# Editing a nanobody against an elongation factor G-binding protein

Our target was a bacterial elongation factor G-binding protein containing a C-terminal treble-clef zinc-finger domain. The site combined an accessible β-strand, the loops around it and a neighbouring helix.

Target sequence: MFRIESEKELLRAFRSRDRKHVELPKGTQLPLFVRNYLSWVDPYGVRVFLVFVAPGGKQATGIAFRRDQQGDPALAPKMCDWCRTSTDAEIGLLTTDVDSKRRVGVNLCLDLRCGERLEAQADRSGRSLQDDTAQLIERMARFASEALGYAPGSDA

Starting nanobody: QVQLVESGGGLVQPGGSLRLSCAASGIDFENYAMGWYRQAPGKQRELVARSYSKASGRYADSVKGRFTISRDNDKSTVYLQMNSLKPEDTAVYYCNIGPLMISYEGEKQSWGQGTQVTVSS

Modelled complex:
């Protein structure tokens, strides 16, 4: 659980290369209290933003994705690489620039509503929502560290 | 959560048209993504069309050129215009609406109860 006190604090979670694209939906009230992670889709459906705190970390990490929605959605992958659910989610490639020459991507819920889907799965199956959510955040952190060069979270 | 009321389904001959409506009360429509899904007997639910407030719709290849998603923000209603209907379009059609932002307070996407569309001679 963490707080976002201001838009300035929100922008600092993102890399400088991404900040000009980051905008909260109109009418969003600050501060925001975030239990697990925060995400949102832009009004054009082109970008999706993610803010989380890595396990053992204290600072928020922000990732700006583009949605790659080429091709027939009926033929898209059926499982999110992070939350591992395969229900009614539209799964597709979310990409972000590593630098001016490289782009990386993962196949994810295009809306990043992974937490909502994990809750529904836990209600049906008796799986630990807390454990599944921790694994989701760990996979987010691993991607940020390995692909984008963010410092890994630590138990310090 | 948000209450969704779907209407406009029914029985129609091949080549006919139907317009589905989904009314969503009590929300600021501009901050939501909307879609239509369908489920035929024995098949999984599939995306038909999706709309964001500032973009043209995205469609399954099987309905491109025949179906059009639209929204009326003043009436808080999303529509699916279905033209040139084929027997393969026979399904229960579900409206879906979700906020653009996922907050820790947990406003979740909502599903309608479905409206049957049957295309048969």
């Amino acid at each position: 659980m963490f707080r976002i006190e201001s838009e300035k604090e929100l922008l600092r979670a993102f890399r400088s290369r991404d900040r000009k694209h980051v905008e909260l939906p109109k009418g969003t009230q600050l501060p925001l209290f975030v239990r697990n992670y925060l995400s949102w889709v832009d009004p054009y459906g082109v970008r999706v933003f993610l803010v989380f705190v890595a396990p053992g970390g204290k600072q928020a990490t922000g990732i700006a994705f583009r949605r790659d929605q080429q091709g027939d959605p009926a033929l898209a992958p059926k499982m999110c690489d992070w939350c591992r659910t395969s229900t009614d989610a539209e799964i597709g490639l979310l990409t972000t620039d590593v630098d001016s020459k490289r782009r990386v991507g993962v196949n994810l819920c295009l809306d990043l509503r992974c937490g909502e889907r994990l809750e529904a799965q836990a209600d049906r199956s008796g799986r630990s929502l807390q454990d599944d959510t921790a694994q989701l955040i760990e996979r987010m952190a691993r991607f940020a560290s390995e692909a984008l060069g963010y410092a890994p979270g630590s138990d310090a | 959560q948000v209450q969704l009321v779907e209407s406009g389904g029914g029985l129609v001959q091949p080549g006919g048209s139907l317009r589905l409506s989904c009314a969503a009360s009590g929300i600021d429509f501009e901050n939501y993504a909307m879609g239509w899904y369908r489920q035929a007997p024995g098949k999984q639910r599939e995306l038909v069309a999706r709309s964001y407030s500032k973009a043209s719709g995205r469609y399954a290849d099987s309905v491109k050129g025949r179906f059009t998603i639209s929204r009326d923000n003043d009436k808080s209603t999303v529509y699916l215009q279905m033209n040139s209907l084929k027997p393969e379009d026979t399904a229960v059609y579900y409206c879906n609406i979700g906020p653009l932002m996922i907050s820790y307070e947990g406003e979740k996407q909502s599903w309608g109860q479905g409206t049957q569309v049957t295309v048969s001679s």

Residues are numbered sequentially along each chain, not by an antibody scheme. At the start, the nanobody's CDR3 paired with the target strand at Ser39 and Val41, while CDR2 lay against the target's Pro43–Gly45 loop.

Every structure and binding outcome here was predicted, and none was measured. Each round edited the best design so far, the incumbent, and was compared with it.

## Round 1: S56G

We began with Ser56 in the binder's CDR2, which had no lasting contact with the target. The edit was predicted to weaken binding, and the starting design stayed. Glycine made no lasting contact either, so the interface offered no explanation.

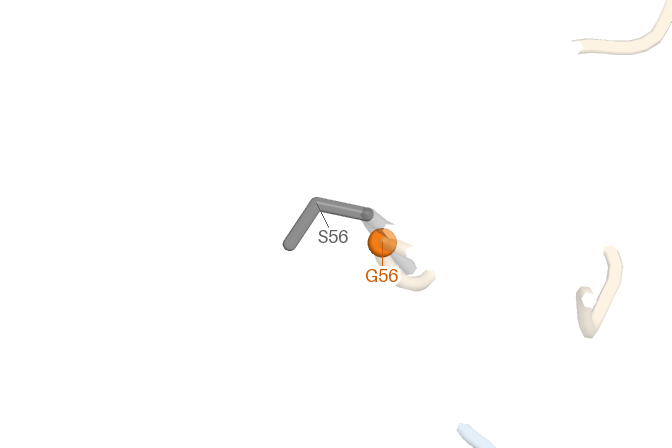
The S56G edit, with the old side chain gray, the new one orange and no target residue (blue in these close-ups) near enough to draw. These views use one predicted model apiece and draw its polar contacts as dashes; only those that persist from model to model count as bonds in the text.

## Round 2: R58Y, P99I and Y104F

In CDR2, Arg58 hydrogen-bonded to the target's Gln69 and formed a salt bridge with its Glu90. In CDR3, Pro99 bonded through its backbone to target Arg113, and Tyr104 rested against target Phe33, Val34 and Arg35.

Predicted binding was sharply reduced, and the edits were dropped. The variant could not be placed reliably. Losing a charge pair or proline's rigidity might have mattered, but the causes could not be separated.

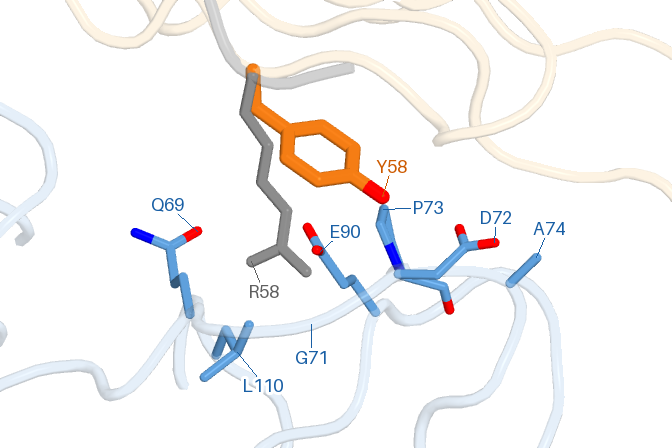
R58Y laid onto the incumbent's pose, near target Gln69, Asp72 and Glu90.

## Round 3: R58Y, M101F and Y104G

This set changed Arg58 and Tyr104 again, along with CDR3's Met101, which nestled among the target's Pro25, Thr28, Leu38 and Trp40.

The combination was expected to hurt badly and was discarded. No dependable complex emerged. A rigid ring may have fitted poorly where methionine could bend, though either companion edit could have been responsible.

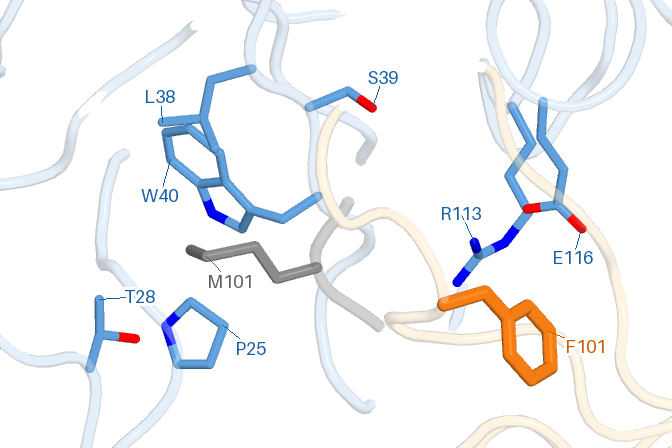
M101F superimposed on the incumbent's pose, beside target Pro25, Thr28, Leu38 and Trp40.

## Round 4: Y52F and Y59W

Both positions lay in CDR2. Tyr52 leaned on the target's Val41, Tyr44 and Gly45 and hydrogen-bonded to its Arg67, while Tyr59 only grazed target Pro73.

The pair was predicted to weaken binding, so the incumbent stood. The variant's placement was uncertain. Phenylalanine lacks the hydroxyl that could bond to Arg67, a plausible cost, but the bulkier tryptophan was also a suspect.

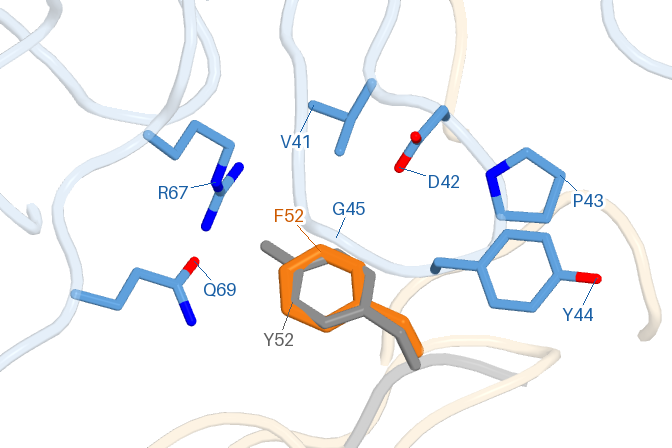
Y52F near target Val41, Tyr44, Gly45 and Arg67.

## Round 5: S103G

Ser103, in CDR3, just brushed the target's Leu38. With glycine there, predicted binding was improved, and this variant became the incumbent.

Gly103 formed a backbone-to-backbone hydrogen bond with target Arg35, perhaps because glycine can adopt angles that other residues find costly. The whole pose shifted too. Binder Asn31 reached target Lys26, and binder Arg50 traded target Glu90 for Asp111, coming near the like-charged Arg117. Meanwhile, binder Tyr52 left target Tyr44, and binder Leu100 lost its backbone bond to target Val41.

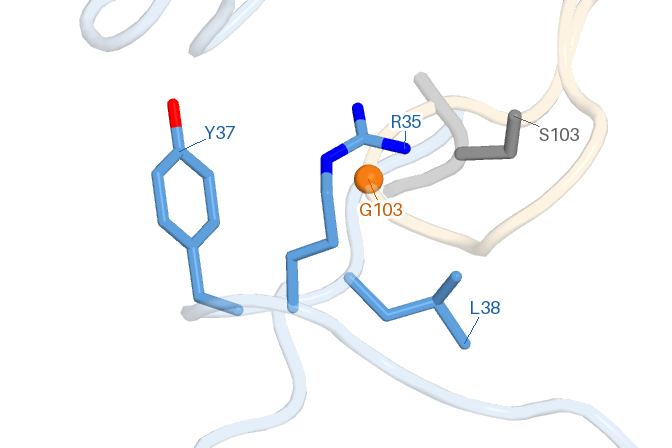
S103G alongside target Arg35, Tyr37 and Leu38.

## Round 6: S56G

The first edit returned on the new incumbent, where Ser56 still had no regular target partner. This time predicted binding was essentially unchanged, and serine was kept.

Glycine again found no partner, although binder Pro99 lost its bond to target Arg113. The effect of this edit apparently depended on the surrounding design.

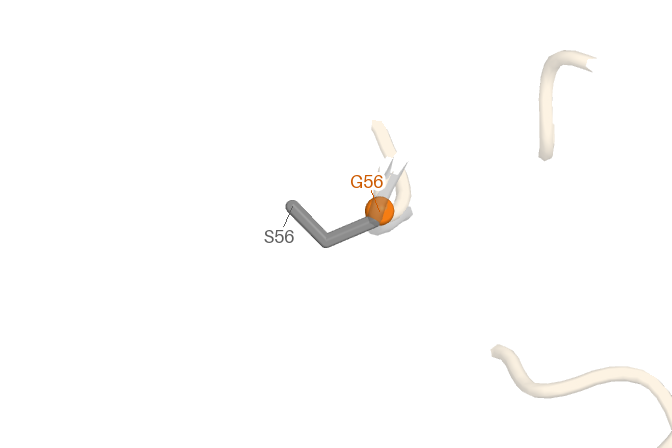
S56G, with no target residue close enough to show.

## Round 7: G98V, I102T and E107L

All three edits fell in CDR3. Gly98 had no stable contact. Ile102 paired with the backbone of target Ser39 and touched both it and Arg113. Glu107 formed a salt bridge with target Arg35 but sat near the similarly charged Glu116.

Together they were predicted to strengthen binding greatly, and all were carried forward. Val98 now pressed against target Arg113, Thr102 preserved isoleucine's contacts, and the backbones of Leu107 and Met101 both bonded to Arg113. The pose moved again, restoring the contacts with target Tyr44 and Val41 while giving up those with Lys26, Asp111 and Arg117.

Arginine offers a greasy stem and a hydrogen-bonding tip, and enclosing Arg113 probably exploited both. Relief of repulsion near Glu116 may also have contributed, though no single edit could claim the gain.

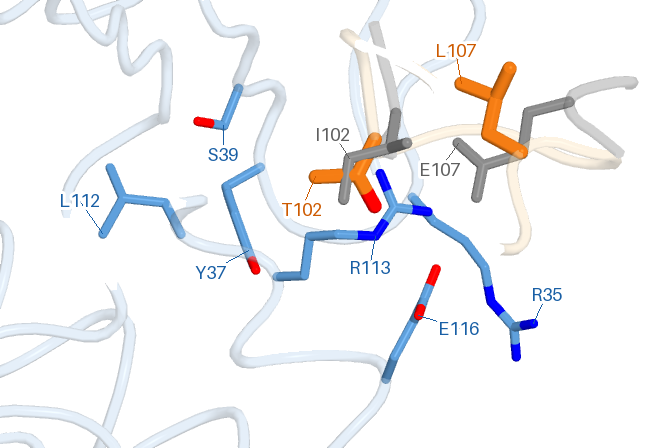
I102T and E107L among target Arg35, Ser39, Arg113 and Glu116.

## Round 8: K54F, M101Y and G103K

CDR2's Lys54 lay against target Pro43 and Tyr44, bonding to the former's backbone. Met101 filled the hollow by target Pro25, Leu38 and Trp40, and Gly103 held target Arg35's backbone.

Predicted binding fell steeply, and the incumbent remained. With no trustworthy pose, we could only suspect crowding at position 101 or lost flexibility at 103.

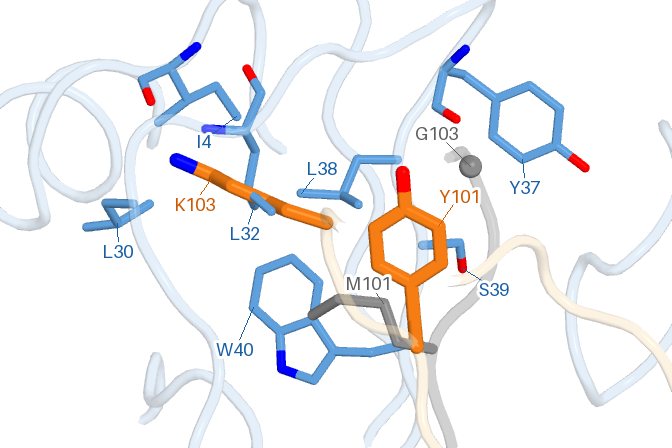
M101Y and G103K overlaid on the incumbent's pose, near target Leu32, Tyr37, Leu38 and Trp40.

## Round 9: Y52F, P99Y and Y104R

Binder Tyr52 still bonded to target Arg67, and Pro99 to target Arg113. Binder Tyr104 now sat on the target's Leu32 and Leu38.

These edits were expected to hurt severely and were not kept. The binding geometry was unresolved. Placing a charge against two leucines seemed unfavorable, but the hydroxyl and the proline had disappeared as well.

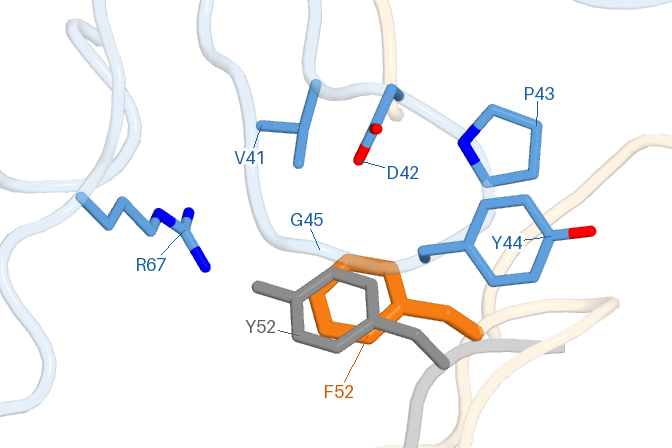
Y52F beside the target's Val41–Gly45 stretch and Arg67.

## Round 10: Y104I and Q109V

Within CDR3, Tyr104 covered target Leu32 and Leu38, while Gln109 only skimmed target Arg113 and Glu116. The pair was expected to help, and it gave us a new incumbent.

Ile104 retained the Leu32 contact, Val109 settled against Arg113, and binder Thr102 gained a hydrogen bond to Glu116. Compact, branched side chains may have suited these nonpolar surfaces, although neither edit was tested alone.

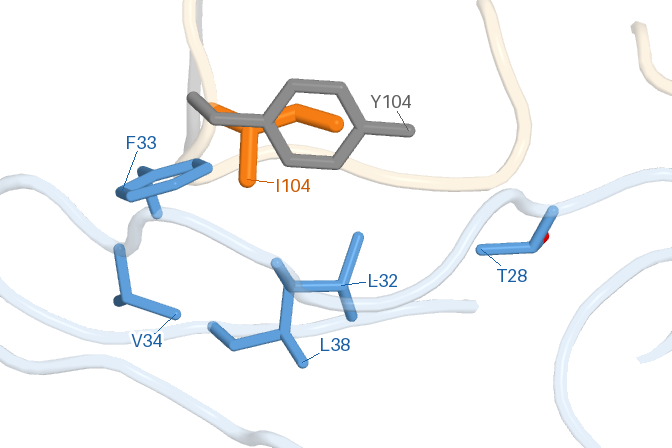
Y104I near target Leu32, Phe33, Val34 and Leu38.

## Round 11: M101W

Here Met101 was changed by itself. It touched the target's Pro25, Leu38 and Trp40, and its backbone bonded to target Arg113. Tryptophan was predicted to weaken binding substantially, so methionine stayed.

The larger ring actually reached more of the target, adding Leu24, Thr28 and Leu32, and some new contacts appeared elsewhere. However, binder Gly103 and Leu107 lost their bonds to target Arg35 and Arg113, and binder Arg50 lost its salt bridge to target Glu90. Extra bulk probably displaced the loop, a reading consistent with the earlier phenylalanine and tyrosine variants.

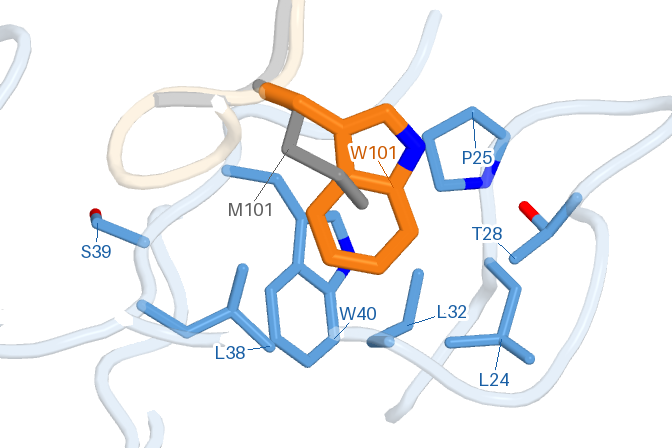
M101W among target Leu24, Pro25, Thr28, Leu32, Leu38 and Trp40.

## Round 12: S53N, R58N and P99A

In CDR2, Ser53 shared a backbone hydrogen bond with target Pro43, and Arg58 by now scarcely reached target Gln69. CDR3's Pro99 still bonded to target Arg113.

Predicted binding was greatly reduced, leaving the incumbent in place. No credible docking arrangement was found. Every replacement of Pro99 had fared badly, suggesting that it shaped the loop, but each had come with other edits.

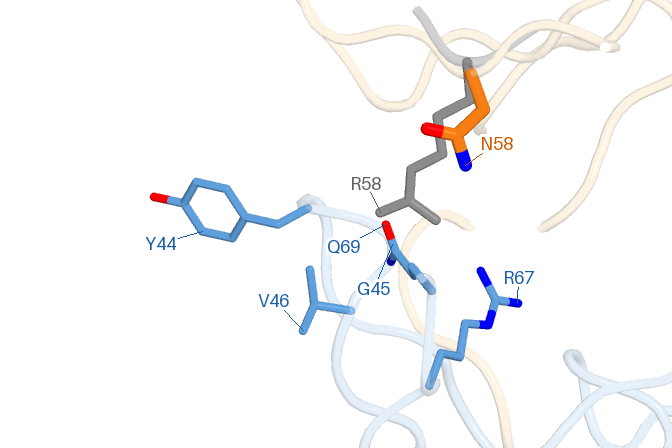
R58N mapped onto the incumbent's pose, near target Tyr44, Arg67 and Gln69.

## Round 13: S53D and T102N

Binder Ser53 held the backbone of target Pro43. Binder Thr102 paired with target Ser39, touched Arg113 and hydrogen-bonded to Glu116. Changing both was expected to hurt, and neither edit was adopted.

Both backbone pairings survived. Asn102 lost the Glu116 bond but added bonds to Ser39 and the backbone of target Leu112. The contacts did not explain the decline, though Asp53's charge near target Asp42 was one possibility.

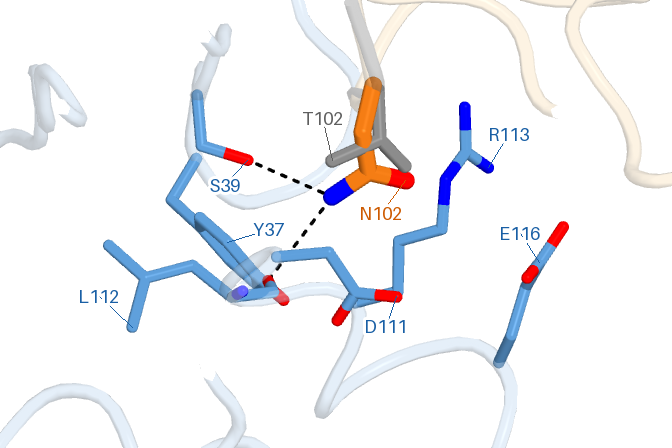
T102N near target Ser39, Leu112, Arg113 and Glu116.

## Round 14: T102S

This edit removed a methyl group from binder Thr102, the partner of target Ser39, Arg113 and Glu116. Predicted binding was about the same, and threonine remained.

Serine kept the Ser39 backbone pairing and the Arg113 contact but lost the Glu116 bond, which therefore seemed dispensable.

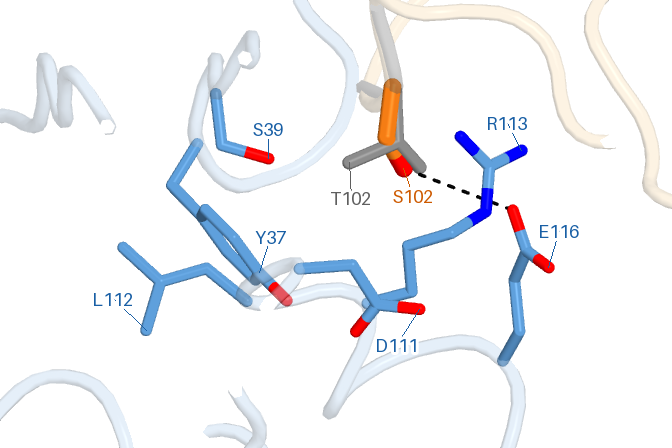
T102S beside target Ser39, Arg113 and Glu116.

## Round 15: N31L

Asn31, in CDR1, hydrogen-bonded to the backbone of target Lys26. Leucine was predicted to weaken binding and was rejected.

It touched target Pro25 instead, but its side chain could not hydrogen-bond. That nonpolar contact apparently did not repay the loss.

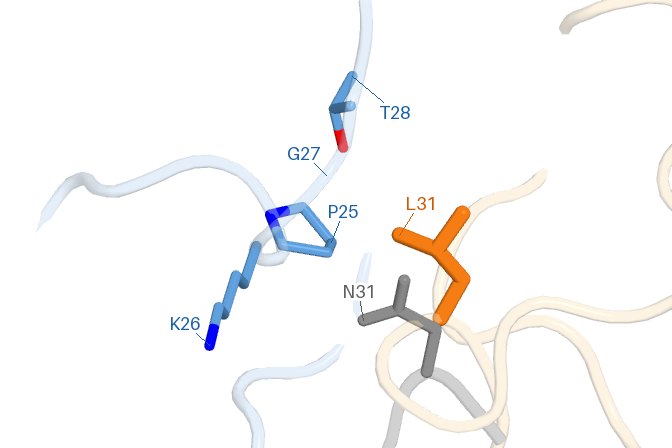
N31L next to target Pro25 and Lys26.

## What the target wants

The best design came from round 10 and carried G98V, I102T, S103G, Y104I, E107L and Q109V, all in CDR3. Its modelled interface was confident, and its predicted binding was greatly improved over the start.

Final nanobody: QVQLVESGGGLVQPGGSLRLSCAASGIDFENYAMGWYRQAPGKQRELVARSYSKASGRYADSVKGRFTISRDNDKSTVYLQMNSLKPEDTAVYYCNIVPLMTGIEGLKVSWGQGTQVTVSS

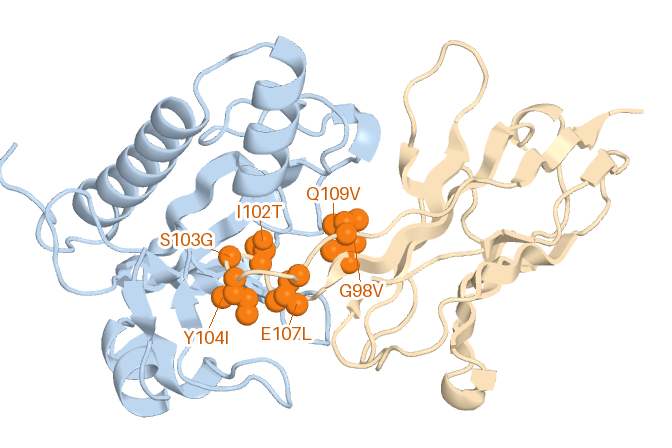
The final complex, with the target pale blue, the binder pale orange and side chains that differ from the start as orange spheres.

The predictions favor a CDR3 whose backbone pairs with target Val41, Ser39 and Arg35, using binder Leu100, threonine or serine at 102, and glycine at 103. They also favor surrounding target Arg113 with backbone hydrogen bonds and compact nonpolar groups. The binder's Val98, Pro99, Leu107 and Val109 supplied these, though their individual contributions were not isolated. Flexible Met101 suited the hollow by target Trp40, and Ile104 suited target Leu32.

Outside CDR3, the predictions favor keeping binder Asn31 for target Lys26's backbone and, less certainly, Tyr52 for target Arg67, with binder Ser53 and Lys54 holding target Pro43. They argue against aromatic bulk at binder position 101, a nonpolar replacement at 31, and extra contacts bought at the expense of CDR3's backbone hydrogen bonds.